# Mutating a minibinder against a bacterial archease

The target was an archease domain-containing protein from bacteria.

Target sequence: MRTLLPARHTFFDHTGDFGVDIRGDDLDEAVAEVPRAFLDLLTGDADCVAEREERALEVEGVDLLDALVALGNELLFWFEVEGFLVARFEPDEVEPGWIAGQAFGEPFDPERHPIARPLKAVTHHAAACEQDSEGVSVRLIFDL

Starting binder sequence: SDREILREAFERHNALLREISEAFAGDEETKERLIRRGDEFYALKGELTPEEALDYVEELREEFERNQ

Predicted complex (target, then binder):
Amino acid sequence: MRTLLPARHTFFDHTGDFGVDIRGDDLDEAVAEVPRAFLDLLTGDADCVAEREERALEVEGVDLLDALVALGNELLFWFEVEGFLVARFEPDEVEPGWIAGQAFGEPFDPERHPIARPLKAVTHHAAACEQDSEGVSVRLIFDL
Amino acid sequence: SDREILREAFERHNALLREISEAFAGDEETKERLIRRGDEFYALKGELTPEEALDYVEELREEFERNQ
Repeated sequence: MRTLLPARHTFFDHTGDFGVDIRGDDLDEAVAEVPRAFLDLLTGDADCVAEREERALEVEGVDLLDALVALGNELLFWFEVEGFLVARFEPDEVEPGWIAGQAFGEPFDPERHPIARPLKAVTHHAAACEQDSEGVSVRLIFDL
Repeated sequence: SDREILREAFERHNALLREISEAFAGDEETKERLIRRGDEFYALKGELTPEEALDYVEELREEFERNQ
């Protein structure tokens, strides 16, 4: 059995906001990278969040890209409203319009979890998701 | 509770964005305008009271219905 390499992300400046480009060997790996990128941007030190609790996470959209935008905004809602930070996401289902899986993380603790910048939203503008024979690319824009 | 009300507003908003995307798939200008308003809700939700959040989503739904 062959072990796939983890997905990766890079940030770029997008007119005063931050864009993220994600590359993975398959769709599950690319989707799993979205919460990692979110946390990295939010905290500047994603390793500060422990995987103490597990929560089911489900989002719906009209297609895969819309579901990816919904995923980012759900993570932000969990942080802002429920005070929970996701360190790792294991997808169970990734279909057009549906992303579901298990989120691992812990409650936000201002003494342990630095916040590098406020994040307001993930937007549909300039968002993209493409699959080819070599893997999957996802682009999301984080509004500050 | 406030948390439950905000969750309801958020879920109604997500459903509305899906409805907008489907209803205006052939009218890109209208779709883009309404989706932009929906993205603005995401940016504002941390600053809105629960009542303001529900009102925002209801106003967007009313605008959606007027454009159908």

All structures and binding changes described here were predicted by computer, and none was measured in the lab.

Round 1. Ala43Arg replaced a small residue on the binder's second helix that only grazed the target's Lys120, Ala121 and Asp143. Computed binding went up sharply, and the mutation was kept. The arginine formed a salt bridge with the target's Asp143, so the gain probably came from reaching a negative charge that alanine had left unpaired.

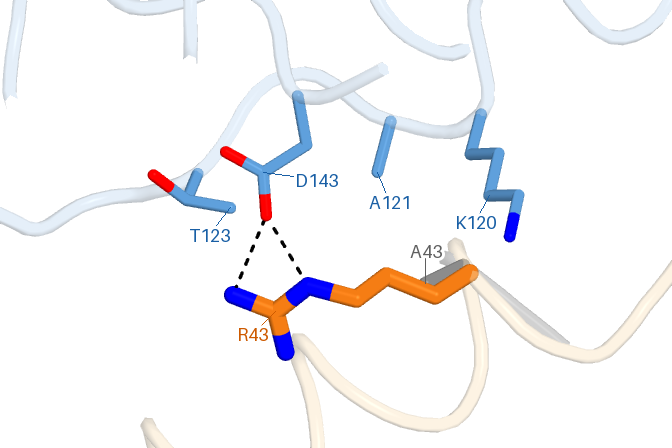
Ala43Arg, with the old side chain in gray, the new one in orange, and the target's Lys120, Ala121, Thr123 and Asp143 in blue. Dashes in these pictures mark polar contacts in a single prediction; some don't hold up in repeat predictions, and the text doesn't count them.

Round 2. Ser21Lys + Tyr42Arg changed a first-helix serine resting on the target's Val62 and a second-helix tyrosine lying against its Asn73 and Ala121. Computed binding fell far below that of the best design so far, and both mutations were dropped. Lys21 added a salt bridge to the target's Asp66 and a hydrogen bond to its His124, while Arg42 lost touch with its Ala121. That made position 42 the likelier culprit, though this round could not separate the two.

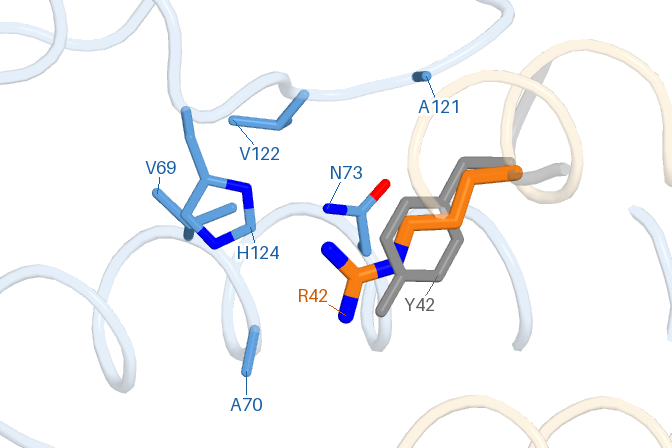
Tyr42Arg beside the target's Asn73, Ala121 and neighboring residues.

Round 3. Arg7Glu reversed the charge of a first-helix residue that formed salt bridges with the target's Glu74 and Glu82 and leaned on its Phe77. Computed binding went down steeply, so Arg7 stayed. The binder could no longer be placed reliably, plausibly because a negative side chain now faced two negative partners.

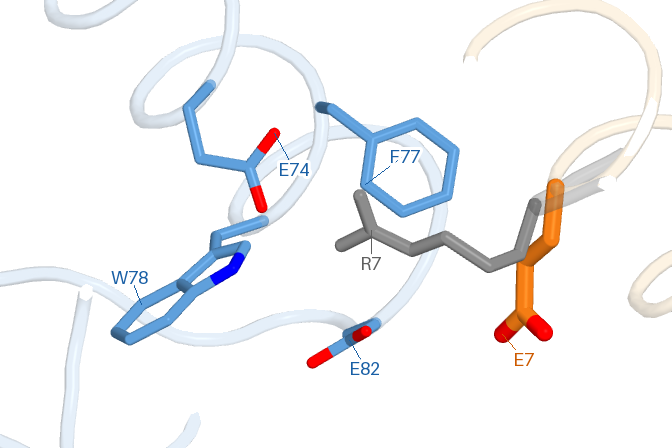
Arg7Glu with the target's Glu74, Phe77, Trp78 and Glu82.

Round 4. Tyr42Arg, this time alone, removed the ring that lay against the target's Asn73 and Ala121. Computed binding dropped a long way, and the mutation was discarded. There was no dependable structure to inspect, but a flexible, charged chain was probably a poor substitute for a broad ring. This mutation alone could account for the loss in round 2.

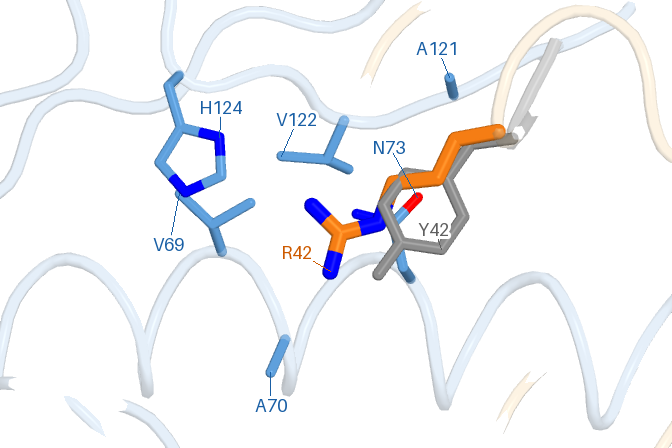
Tyr42Arg among the target's Val69, Ala70, Asn73, Ala121, Val122 and His124.

Round 5. Ile35Phe enlarged a second-helix residue that touched the target's His124. Computed binding went down, and isoleucine stayed. Phenylalanine touched the same histidine and found no new partner, so the contacts gave no clear explanation. The ring may have been too bulky for the spot.

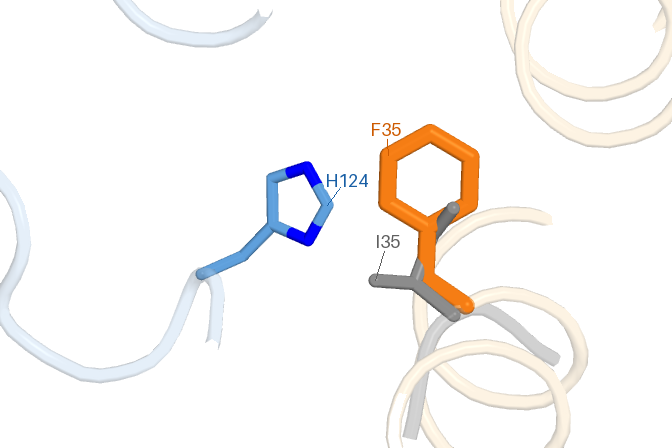
Ile35Phe next to the target's His124.

Round 6. Arg18Gln neutralized a first-helix residue that stretched along the target's Glu60, Gly61 and Val62, making a salt bridge with the glutamate. A large fall in computed binding ruled it out. The model could not settle on a placement for the binder, which suggested that this charge pair helped anchor it.

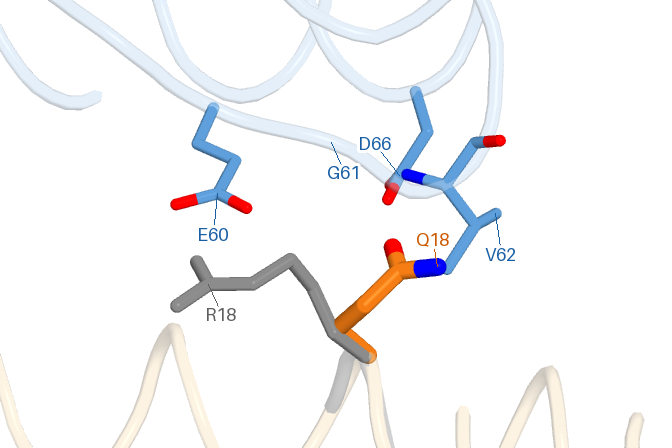
Arg18Gln, laid onto the earlier design's pose, near the target's Glu60, Gly61, Val62 and Asp66.

Round 7. Arg43Asp + Lys45Arg altered two charged residues on the second helix. Arg43 had paired with the target's Asp143, while Lys45 had paired with its Glu80 and hydrogen-bonded to the backbone of its Lys120. Computed binding went down heavily, and neither was kept. The modelled complex was too uncertain to read. Repulsion between the new aspartate and the target's Asp143 was a likely cause, although Lys45Arg may have contributed.

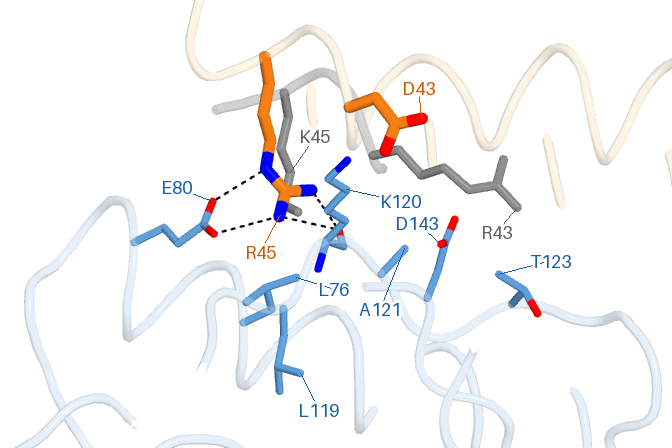
Arg43Asp + Lys45Arg with target residues including Glu80, Lys120 and Asp143.

Round 8. Ser21Arg lengthened the serine that sat against the target's Val62. Computed binding went up, making this the best design so far. Arginine kept that contact, reached the target's Asp66 and His124, and formed a salt bridge with the aspartate. As in round 1, a long positive side chain seemed to pay off where a short one had stopped shy of an acidic residue.

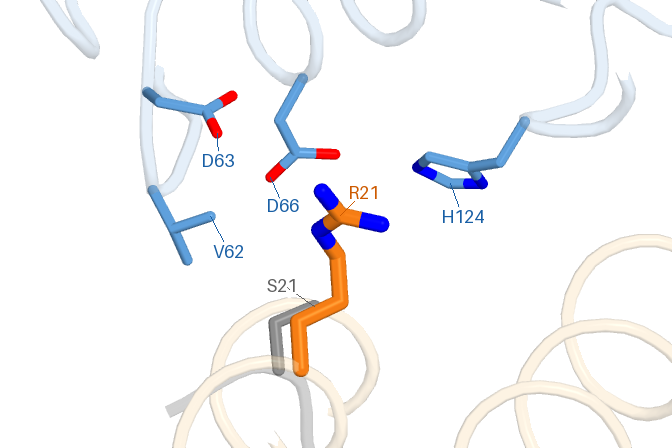
Ser21Arg with the target's Val62, Asp63, Asp66 and His124.

Round 9. Arg3Lys + Arg43His replaced two arginines, the first then touching the target's Glu82, the second touching its Lys120 and pairing with its Asp143. Computed binding held about level, and the pair was not adopted. Lys3 lay against the target's Val81, while His43 touched its Lys120 and Ala121 and hydrogen-bonded to its Asp143. That bond may have stood in for the salt bridge, or the two mutations may have offset each other.

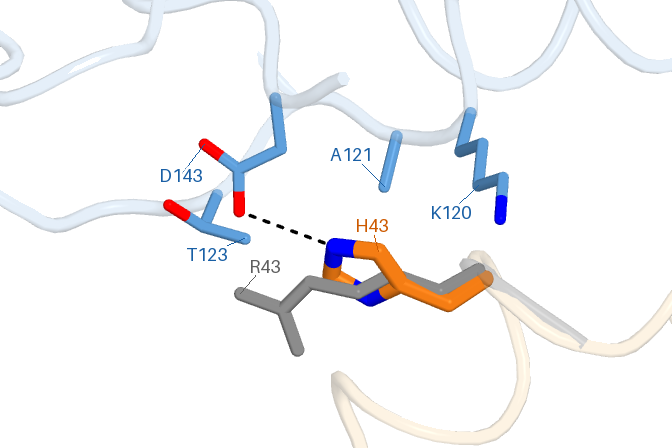
Arg43His beside the target's Lys120, Ala121, Thr123 and Asp143.

Round 10. Tyr42His put a smaller ring where tyrosine met the target's Asn73 and Ala121. Computed binding went down sharply, so tyrosine remained. Histidine touched both of the same residues, leaving the loss unexplained by contacts alone. Together with round 4, it hinted that this site needed tyrosine's larger, more hydrophobic face.

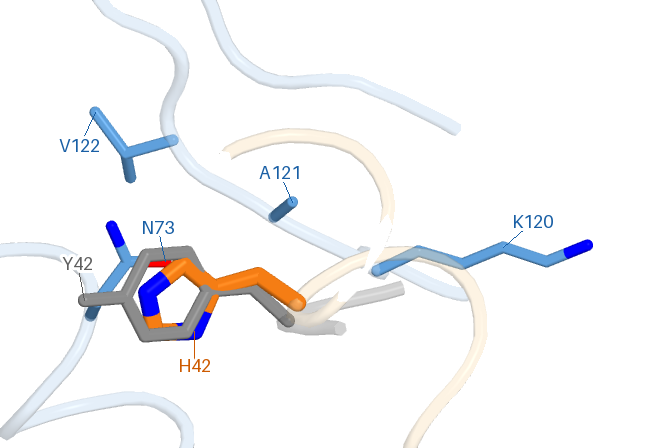
Tyr42His with the target's Asn73, Lys120, Ala121 and Val122.

Round 11. Phe10Arg exchanged a first-helix ring nestled against the target's Asn73, Glu74 and Phe77 for a positive chain. Computed binding fell steeply, and the mutation was set aside. No trustworthy arrangement of the two proteins emerged. Even with a target glutamate nearby, a charge apparently could not make up for the ring's packing.

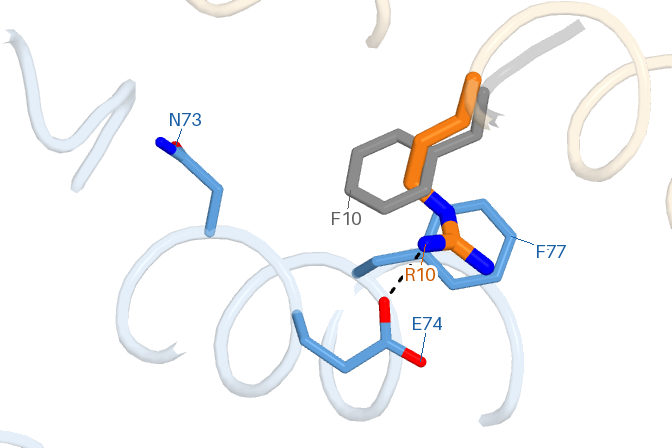
Phe10Arg facing the target's Asn73, Glu74 and Phe77.

Round 12. Arg21Asp flipped the charge of the residue that touched the target's Val62 and His124 and paired with its Asp66. Down went computed binding, by a wide margin, and Arg21 stayed. Of those partners, aspartate kept only the valine. It was probably also repelled by the target's Asp63 and Asp66.

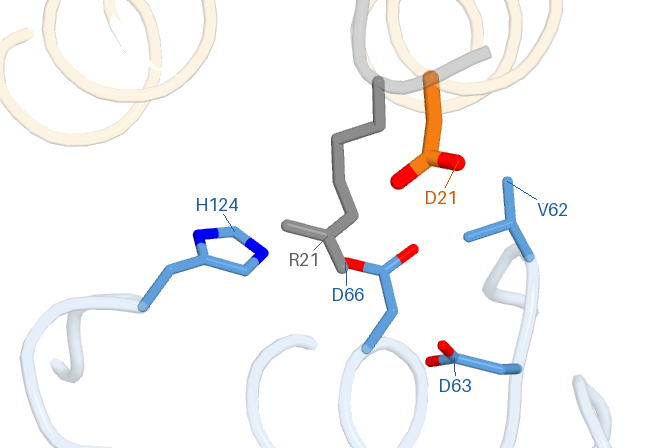
Arg21Asp near the target's Val62, Asp63, Asp66 and His124.

Round 13. Arg7Asn + Glu47Phe replaced the arginine bridging the target's Glu74 and Glu82, along with a second-helix glutamate that just brushed its Lys120. Computed binding dropped greatly, and both were discarded. The binder's position became uncertain. The loss of Arg7's salt bridges was the natural suspect, though the effect of Glu47Phe was not isolated.

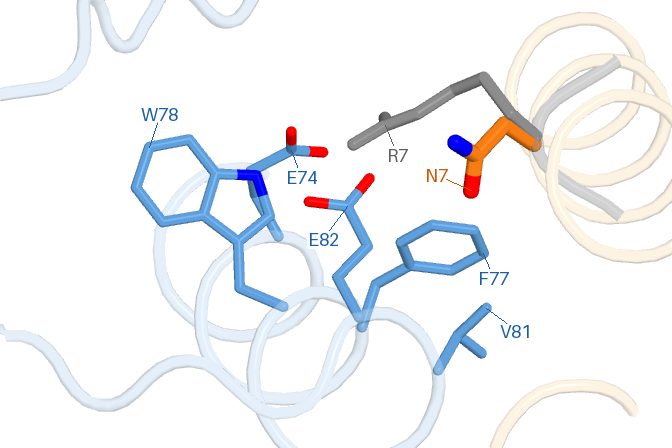
Arg7Asn, laid onto the earlier design's pose, with target residues including Glu74, Phe77 and Glu82.

Round 14. Arg7Ala trimmed the same arginine, which also leaned on the target's Phe77, to a methyl group. Computed binding again went down sharply, and arginine was retained. The prediction offered no reliable complex. Since alanine brought no negative charge, losing arginine's interactions appeared to be enough, without the repulsion proposed in round 3.

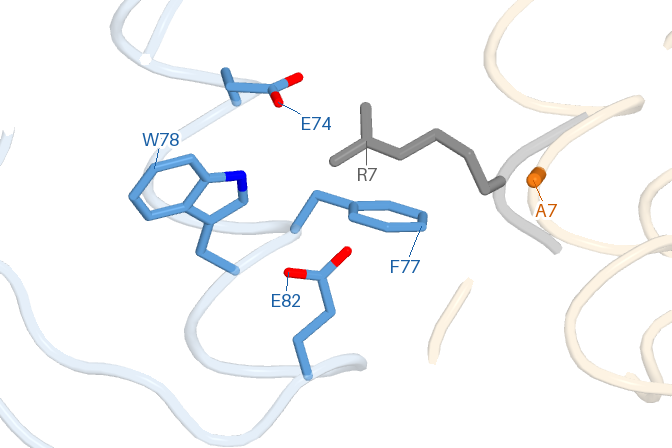
Arg7Ala, laid onto the earlier design's pose, beside the target's Glu74, Phe77, Trp78 and Glu82.

Round 15. Arg3Lys + Phe10His changed the arginine touching the target's Glu82 and the ring against its Asn73, Glu74 and Phe77. Computed binding rose, and both were carried forward. Lys3 settled on the target's Val81, while His10 stayed against its Asn73 and Phe77 and gained a hydrogen bond to its Glu74. The binder's Lys45 lost its hydrogen bond to the target's backbone. Unlike arginine in round 11, histidine may have suited position 10 by adding polarity while remaining a ring, but the credit could not be assigned to either mutation alone.

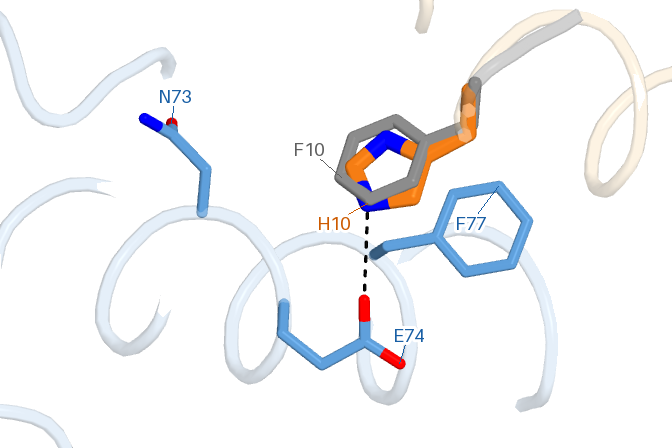
Phe10His with the target's Asn73, Glu74 and Phe77.

Round 16. His13Asn + Ile35Val altered a first-helix histidine with no lasting target contact and the isoleucine on the target's His124. Computed binding went up, and both joined the best design so far. Asn13 also lacked a steady partner, and Val35 touched the same target histidine, so the contacts did not explain the gain. A preference for a small residue at position 35 would fit round 5, but remained a guess.

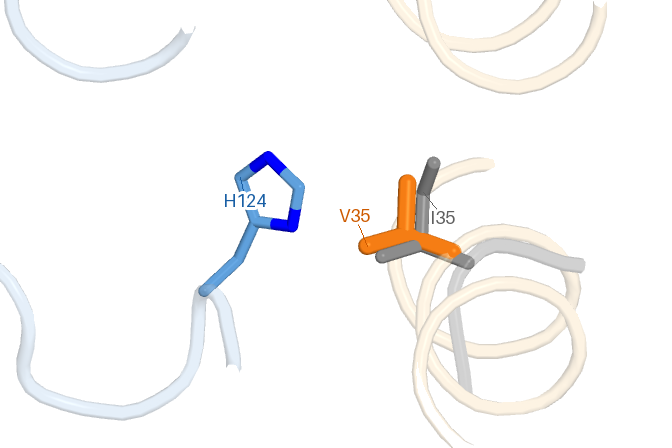
Ile35Val beside the target's His124.

Round 17. Arg7Met + Lys45Met put long, uncharged chains in place of the arginine paired with the target's Glu74 and Glu82 and the lysine paired with its Glu80. Computed binding fell heavily, and the pair was rejected. Met7 still touched the target's Phe77, and Met45 lay against its Phe77, Glu80 and Val81. Hydrophobic contact seemingly could not repay the lost salt bridges.

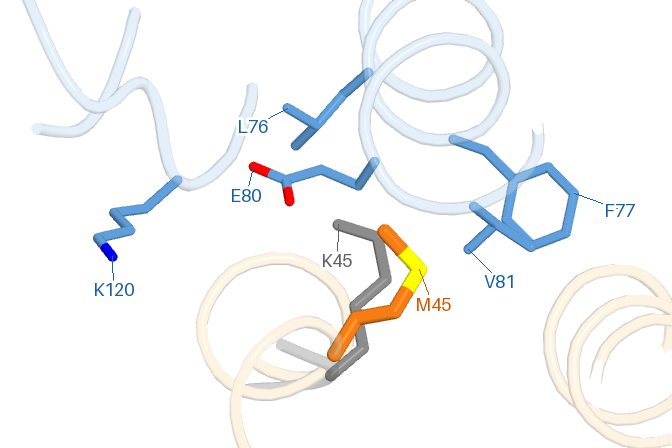
Lys45Met among the target's Leu76, Phe77, Glu80, Val81 and Lys120.

Round 18. Arg7Asn, now alone, put a short amide where arginine met the target's Glu74, Phe77 and Glu82. The result was a large drop in computed binding, so Arg7 stayed. Asparagine kept the phenylalanine contact but neither salt bridge. The binder's Leu6 also lost the target's Phe77, and His10 lost the target's Asn73, suggesting that Arg7 helped seat this stretch of helix.

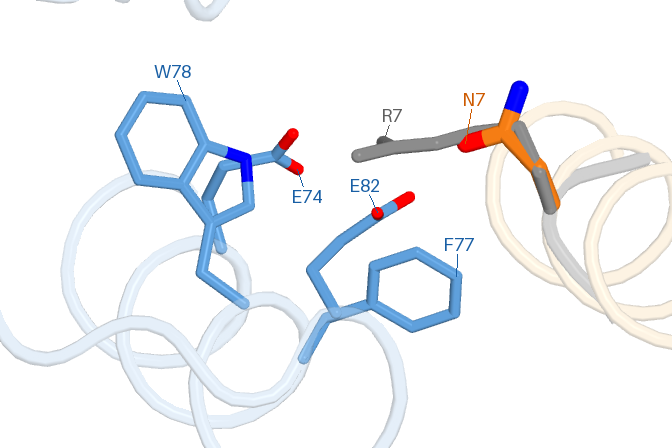
Arg7Asn with the target's Glu74, Phe77, Trp78 and Glu82.

Round 19. Leu6Thr + Arg18Gln changed a leucine resting on the target's Phe77 and Val81 and the arginine paired with its Glu60. Computed binding went down steeply, and neither was kept. Thr6 lost the valine contact. Gln18 still lay along the target's Glu60, Gly61 and Val62, but made a backbone hydrogen bond to the glutamate in place of the salt bridge. Given round 6, the missing charge probably explained much of the loss.

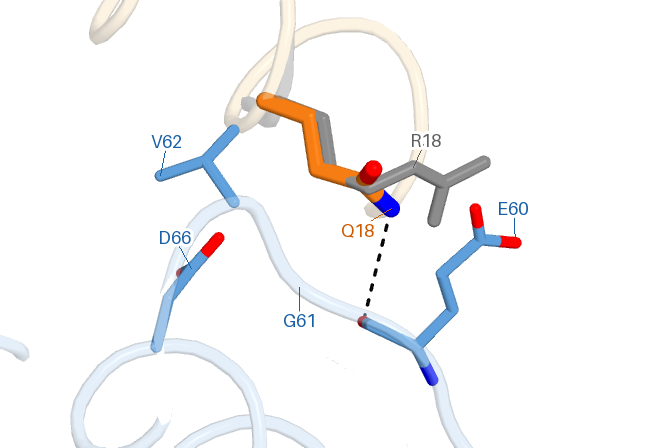
Arg18Gln alongside the target's Glu60, Gly61, Val62 and Asp66.

The best design overall came from round 16 and carried Arg3Lys + Phe10His + His13Asn + Ser21Arg + Ile35Val + Ala43Arg. Its computed binding was far above that of the starting design, and its interface was predicted with confidence.

Final binder sequence: SDKEILREAHERNNALLREIREAFAGDEETKERLVRRGDEFYRLKGELTPEEALDYVEELREEFERNQ

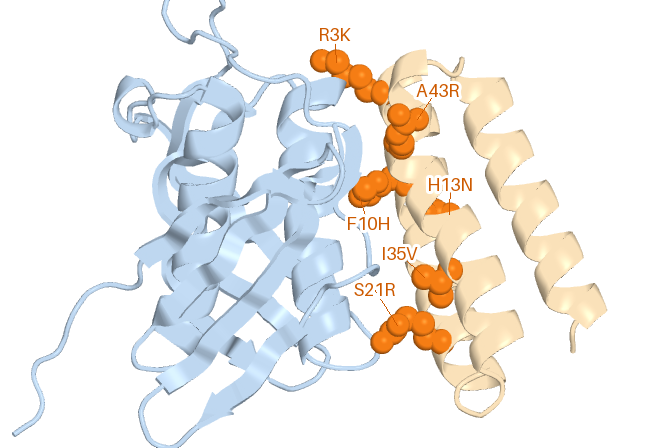
The final complex, with the target in pale blue, the binder in pale orange, and side chains that differ from the start as orange spheres.

Above all, the predictions favored long, positive binder side chains facing the target's acidic residues: Arg7 to Glu74 and Glu82, Arg18 to Glu60, Arg21 to Asp63 and Asp66, and Arg43 to Asp143. Histidine at position 43 was tolerated in one double mutant. The binder's Lys45 paired with the target's Glu80, though it was never tested alone.

They also favored rings near the target's Asn73: tyrosine at binder position 42, and histidine or phenylalanine at position 10. Aliphatic residues completed the modelled packing, with Leu6 on the target's Phe77 and Val81, and Val35 on its His124. The binder's Asp39 hydrogen-bonded to that same histidine but was never varied.

By these predictions, the changes to avoid in the binder were removing the positive charge at position 7 or 18, placing an acid at 21 or probably 43, putting arginine at 10 or 42, shrinking Tyr42 to histidine, and enlarging position 35 to phenylalanine.